Nanobody mutations against a 5-formyltetrahydrofolate cyclo-ligase from Carnobacteriaceae

Target sequence: MTKKEVRRHVLSKLCAISKERRYCVEQFFSEQLQCLPQWKEAQTVGITLSMFPEWETRGIIQLAIEQGKRIALPKVLTKEKMIFVYYALEDSVKKSVFGVEEPLGDDEVEHIDLLIVPGVAFNDKGYRLGFGGGYYDRYLASFKGNTVSFVSKEQCVDFPIEKHDIPVQQLIIENVGEYRV

Starting nanobody: QVQLQESGGGLVQAGGSLRLSCAASGNIGILFLMGWYRQAPGKERELVASIRYGGSTNYADSVKGRFTISRDNAKNTVYLQMNSLKPEDTAVYYCAASERYLSLIPKYGEEIFEYWGQGTQVTVSS

In silico complex, binder last:
Amino acid sequence: MTKKEVRRHVLSKLCAISKERRYCVEQFFSEQLQCLPQWKEAQTVGITLSMFPEWETRGIIQLAIEQGKRIALPKVLTKEKMIFVYYALEDSVKKSVFGVEEPLGDDEVEHIDLLIVPGVAFNDKGYRLGFGGGYYDRYLASFKGNTVSFVSKEQCVDFPIEKHDIPVQQLIIENVGEYRV
Amino acid sequence: QVQLQESGGGLVQAGGSLRLSCAASGNIGILFLMGWYRQAPGKERELVASIRYGGSTNYADSVKGRFTISRDNAKNTVYLQMNSLKPEDTAVYYCAASERYLSLIPKYGEEIFEYWGQGTQVTVSS
Repeated sequence: MTKKEVRRHVLSKLCAISKERRYCVEQFFSEQLQCLPQWKEAQTVGITLSMFPEWETRGIIQLAIEQGKRIALPKVLTKEKMIFVYYALEDSVKKSVFGVEEPLGDDEVEHIDLLIVPGVAFNDKGYRLGFGGGYYDRYLASFKGNTVSFVSKEQCVDFPIEKHDIPVQQLIIENVGEYRV
Repeated sequence: QVQLQESGGGLVQAGGSLRLSCAASGNIGILFLMGWYRQAPGKERELVASIRYGGSTNYADSVKGRFTISRDNAKNTVYLQMNSLKPEDTAVYYCAASERYLSLIPKYGEEIFEYWGQGTQVTVSS
């Protein structure tokens, strides 16, 4: 399967997950994340404002802030460049005419301790298949902090790996032991 | 290849209502973004409303409160309910769709949409 075919297939599966299963999976991810030393030690956490069918991140954002951590949200500057900016609960986000939420602030972070990396599919070596824009692939090439991704059983599939792809350091996998064949 | 087919345009008196429909056909994945653009004579094409697969909607300021976008994911169809129509709503209305999942976007508008309909005329008489 090509990368495009894998994205289409996995995104279709993610869209079909019931609300009840999504809630349970999201609770599992939050619980497992909180057990990681990378989370416990992180002072600044990079994360997205998720949109369906991504796993919901707003609960994790609120939890991080309640624990005294700072949140960094992505902001696209150019076709090829993404930065992260600080976000506080009182800060406003702006919804684009296409429904994409972005932070209003311009306070670029200098350092992220833990980056929660979104993806469509993941293999058993920690490589991820992104959404096709290449922003995280380019950002990760020089990123020095810890990386973590949430992976459900639907997202465990094989796909072609490019020579310059960067694997995520830690996967939080729901339903470990199930394989996609 | 995905094809978009609009219907429901026509002539209506000011204050009236119309409902536009747009059905997608062909080799379709999930259309994560669907929307409506319009172009009046001598003006540039503008986004009227958009809707994501999960149901999140956005509207141009000029149509807020009067227009409602909705979609039927099983039929790959998007609708635009246009109420309280004004003469300035007169335009060709175009359906647009994209299979791209838009978690991060550049500031560009129409390049997001991969598929476009041929357009349907809406004329609002005073």

The site spans a target helix (K4 to C15), a loop (M51 to E54), a stretch around V97 and F98, and a patch including V76, Y135 and Y136. Nanobody CDR1 meets the helix, CDR2 lies near F98, and the long CDR3 reaches across the site. Numbering is sequential along each chain, not a standard antibody scheme. Nothing here is measured; all structures and outcomes are computed predictions.

1. Q: If I105→Y in CDR3 were the only change, would predicted binding stay the same? A: No, it would increase. Isoleucine packs against target F98 and V100, while the larger tyrosine trades F98 for K94, S96 and E102. Binder L102 and S103 also gain contacts, so the benefit may be spread along the loop. This variant becomes the current lead.

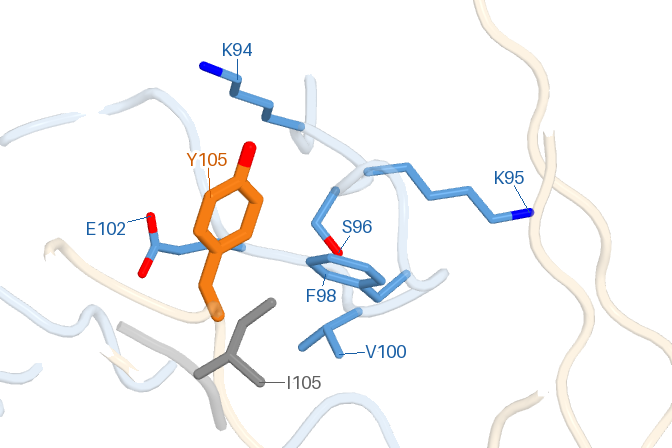
I105→Y near target K94, S96, F98, V100 and E102, with the old side chain gray, the new one orange and target residues blue. In every panel, a dashed line is a polar contact in that particular model; the discussion ignores those that don't recur across predictions.

2. Q: Would Y101→P/L102→S in CDR3 make the binder better? A: Probably, yes. Proline gives up tyrosine's hydrogen bonds to the target's M51–E54 loop but keeps P53 and F131 and adds L11. Serine leaves target F98 and V100 for F131. Proline may stiffen CDR3 usefully, though neither mutation is tested alone. Both enter the current lead.

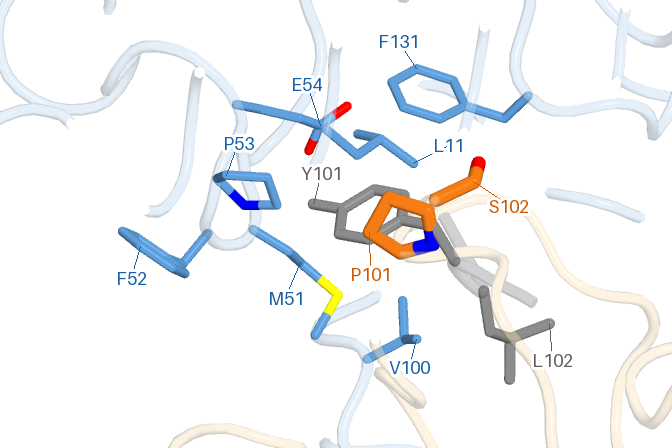
Y101→P/L102→S near target L11, P53, E54 and F131.

3. Q: Is E111→D in CDR3 an upgrade or a downgrade for predicted binding? A: Neither; it is a sideways move. The shorter acid stays against target K79 and adds a salt bridge, perhaps one too exposed to water to matter. The current lead keeps E111.

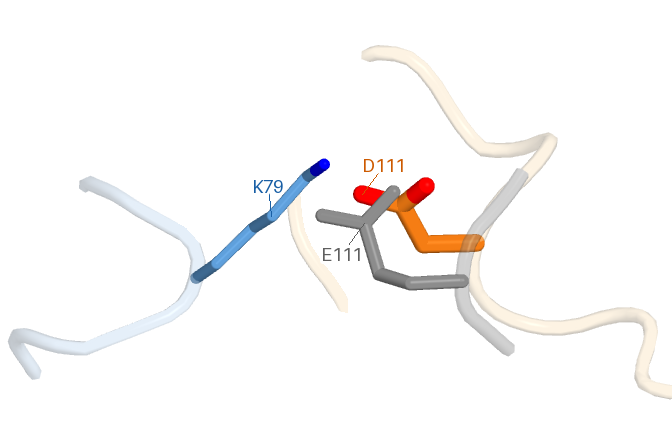
E111→D beside target K79.

4. Q: True or false: F32→Y/S56→T, in CDR1 and CDR2, would boost predicted affinity. A: False; it goes down. Tyrosine covers target L11, C15 and P53 as phenylalanine does, but brings a hydroxyl to a nonpolar patch. Threonine loses serine's hydrogen bond to target K95, and binder Y53 slips off target F52. Either mutation could be responsible.

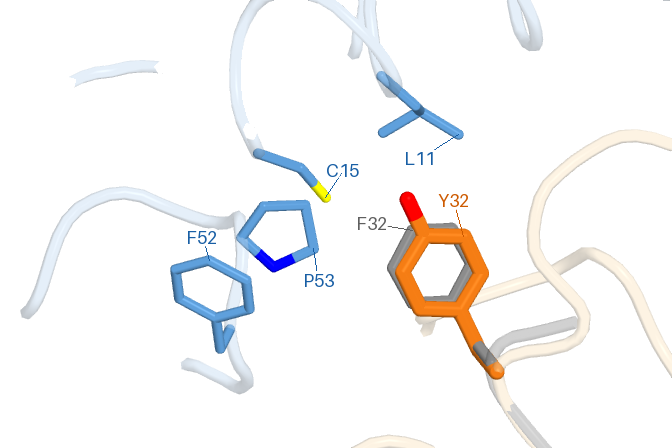
F32→Y near target L11, C15, F52 and P53.

5. Q: What is N58→T/E99→D, in CDR2 and CDR3, likely to do to binding? A: Likely diminish it greatly. Threonine stays on target V97 and adds a hydrogen bond to its backbone. Aspartate, however, loses glutamate's salt bridge to target R8, plausibly because it is one carbon too short.

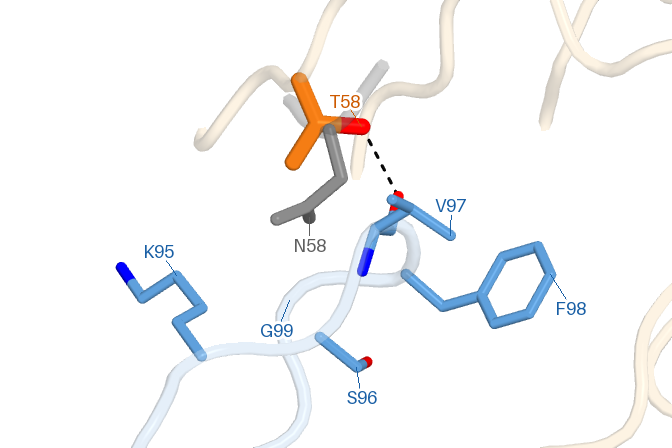
N58→T near target K95, V97 and F98.

6. Q: If built, would the CDR3 variant S102→R/Y108→L beat the current lead? A: Probably not; it would fall short. Arginine replaces serine's contact with target F131 by a salt bridge to E54 and a hydrogen bond to the L49 backbone. Leucine reaches target K79, where tyrosine has no stable partner. But binder L104 loses target P74, V76 and M82, and that nonpolar packing may outweigh the gains.

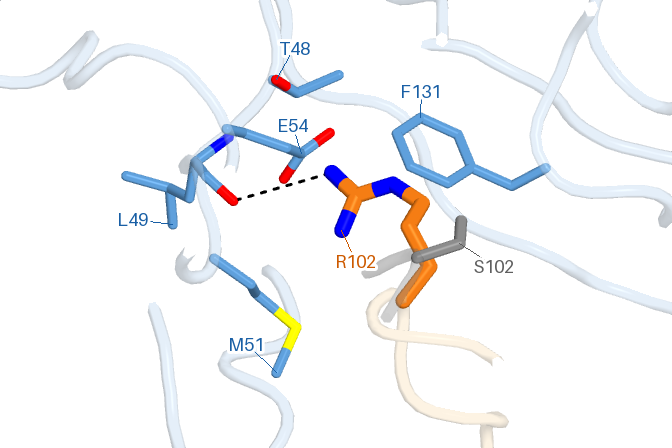
S102→R near target L49, E54 and F131.

7. Q: With E99→L as the only difference from the current lead, would predicted binding hold steady? A: No, it would drop sharply. Uncharged leucine cannot form the salt bridge to target R8 and finds no lasting contact of its own. As a single mutation, it is good evidence that this glutamate matters.

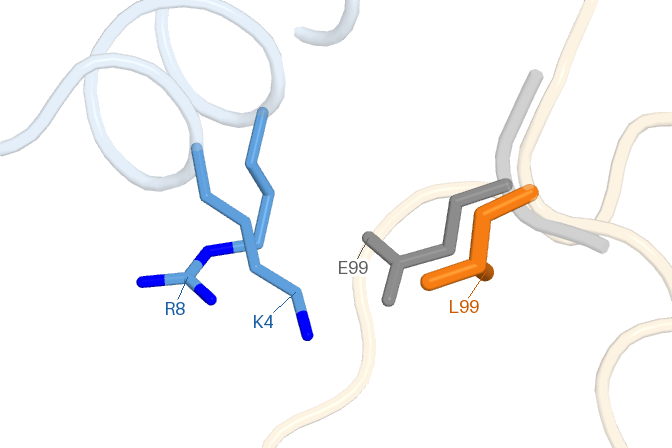
E99→L near target K4 and R8.

8. Q: Would L33→E/Y115→K, in CDR1 and CDR3, improve the binder? A: Probably not; it looks worse. Leucine rests on target F98, whose nonpolar ring glutamate only grazes. Lysine loses tyrosine's hydrogen bond to target K4 and puts a positive charge near a positive helix face. Both changes plausibly hurt.

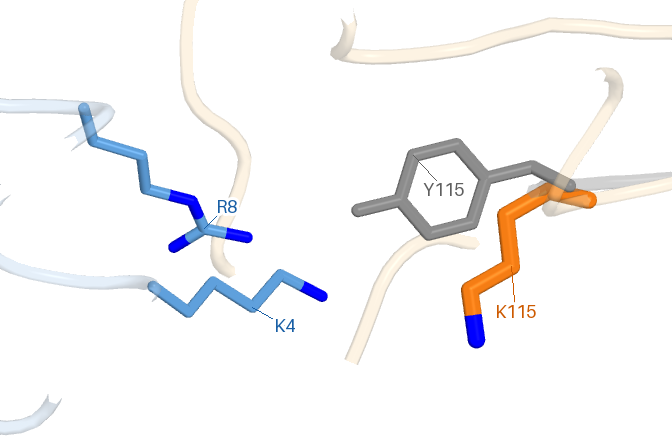
Y115→K near target K4 and R8.

9. Q: For predicted binding, is I28→E/E99→Y, in CDR1 and CDR3, an upgrade or a downgrade? A: A large downgrade. E28 forms a salt bridge to target R8, which isoleucine only brushes, while Y99 swaps its predecessor's bridge for packing. Binder N27 also loses its backbone hydrogen bond to R8. Moving the acid apparently cannot replace the original arrangement.

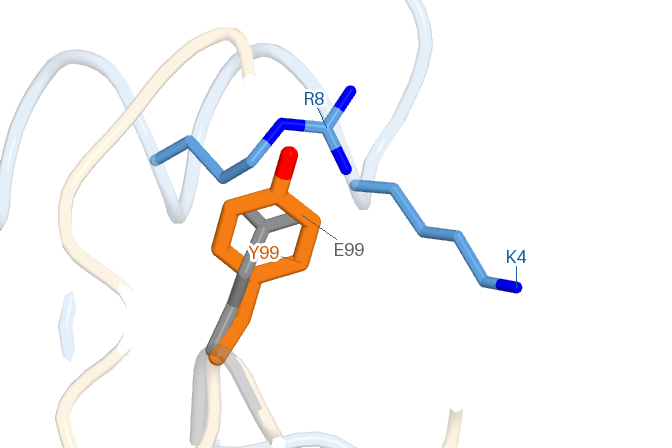
E99→Y near target K4 and R8.

10. Q: True or false: Y108→L/Y115→F in CDR3 would raise predicted affinity. A: False; it falls. L108 gains only a glancing touch on target F98, and binder Y105 loses its hold there. Phenylalanine lacks the hydroxyl that bonds Y115 to target K4. Each mutation resembles or repeats an earlier setback, but their costs cannot be separated.

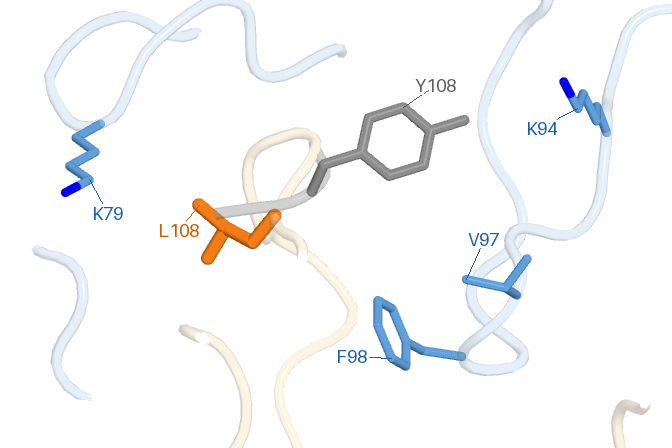
Y108→L near target K79, V97 and F98.

11. Q: What is G29→F in CDR1 likely to do to binding? A: Likely weaken it. The ring lies against target R8, which glycine hardly reaches, but binder N27 loses its backbone hydrogen bond to that arginine. Glycine's small size or flexibility may let CDR1 settle against the helix.

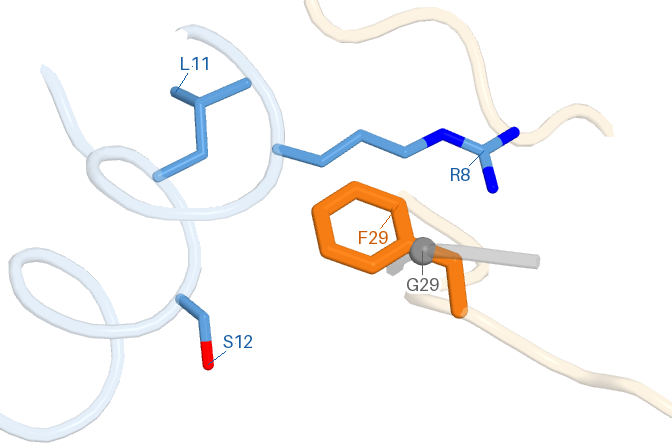
G29→F near target R8, L11 and S12.

12. Q: Would T57→A/Y105→I, in CDR2 and CDR3, outdo the current lead if built? A: Most likely, yes. Neither residue at 57 contacts the target consistently. The restored isoleucine packs on target F98 and V100, as tyrosine does in the current lead, and binder N58 gains target G99 while L33 and S56 lose contacts. These shifts do not explain the gain, although the best residue at 105 may depend on the remodelled loop. Both mutations are carried forward.

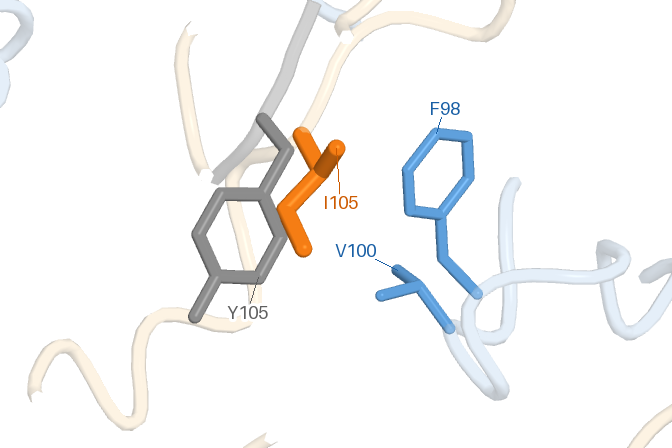
Y105→I beside target F98 and V100.

13. Q: If Y53→L/S103→R, in CDR2 and CDR3, were the only changes, would predicted binding stay level? A: No, it would decrease greatly. Leucine trades faint contact with target C15 and F52 for packing on P53. Arginine leaves serine's place on target M51 to bond with E54 and the L49 backbone. The nanobody shifts, and its I30 loses target S12 and C15, perhaps because arginine needs more room.

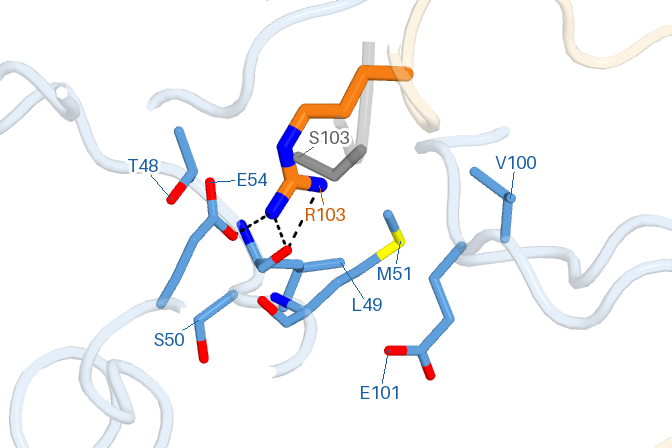
S103→R near target L49, M51 and E54.

14. Q: Would I105→L/E114→K in CDR3 make a better binder? A: Probably not; it looks far worse. Leucine, branched differently from isoleucine, loses target F98 and only skims V100. Lysine loses glutamate's faint contact with target K4, which may repel it. The binder shifts again, and either mutation could be the cause.

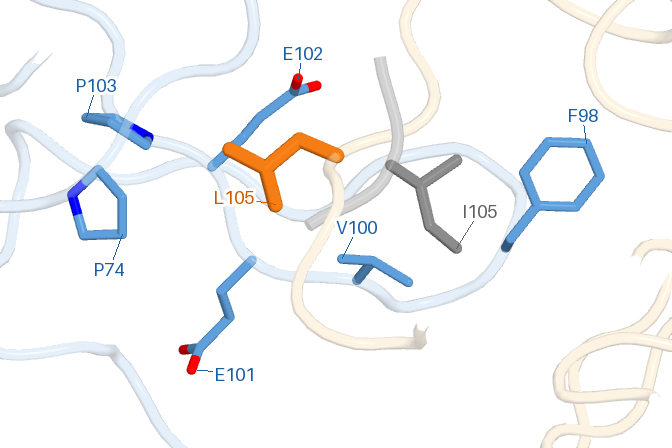
I105→L near target F98, V100 and E102.

15. Q: Is Y59→S in CDR2 a predicted upgrade or downgrade? A: Neither. Both side chains merely brush target V97, suggesting that the ring contributes little. The current lead keeps Y59.

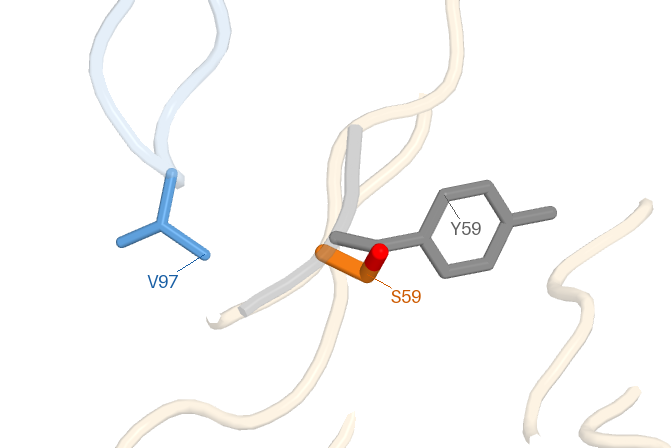
Y59→S beside target V97.

16. Q: True or false: R52→K in CDR2 would strengthen predicted binding. A: False; it weakens. Lysine keeps the charge and the packing on target M51, but its hydrogen bond goes to the backbone of G99 instead of F98. Arginine's longer reach and flat tip may fit better.

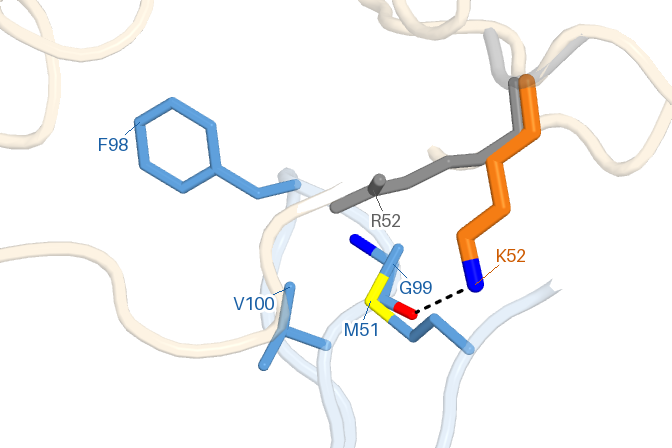
R52→K near target M51, F98 and G99.

The best design is variant 12, which differs from the start by T57→A/Y101→P/L102→S. It is predicted to bind far better than the starting nanobody, with a confidently modelled interface.

Final sequence: QVQLQESGGGLVQAGGSLRLSCAASGNIGILFLMGWYRQAPGKERELVASIRYGGSANYADSVKGRFTISRDNAKNTVYLQMNSLKPEDTAVYYCAASERPSSLIPKYGEEIFEYWGQGTQVTVSS

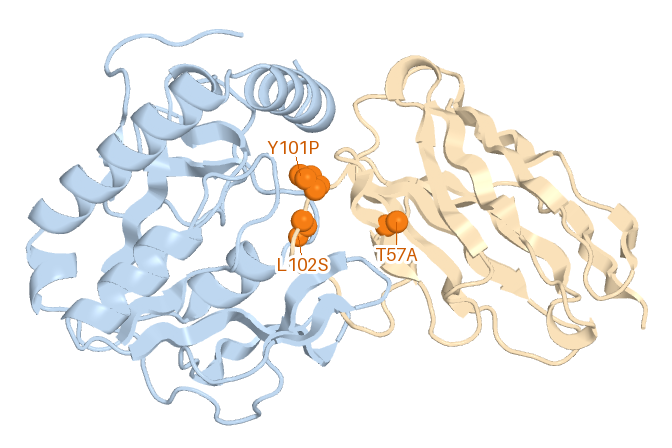
The final complex, with the target pale blue, the binder pale orange and side chains that differ from the start as orange spheres.

The predictions favor nonpolar packing held in place by well-positioned polar bonds. The clearest requirement is binder E99, a full-length acid facing target R8, supported by N27 and a small residue at 29. Arginine suits binder position 52, bonding to the target's F98 backbone, and Y115 offers a hydroxyl to target K4.

In the model, binder I30 and F32 cover the target helix, L104 fills the patch around target V76, and L47, I105, I112 and F113 surround target F98, though most of these are not tested individually. Proline at binder 101 with serine at 102 is favored as a pair, while 59 and 111 tolerate the changes tried.

The predictions argue against replacing E99 or adding bulk at 29, and, less certainly, against arginine at 102 or 103 and lysine at 114 or 115. New salt bridges appear to be a poor trade when they disturb existing contacts.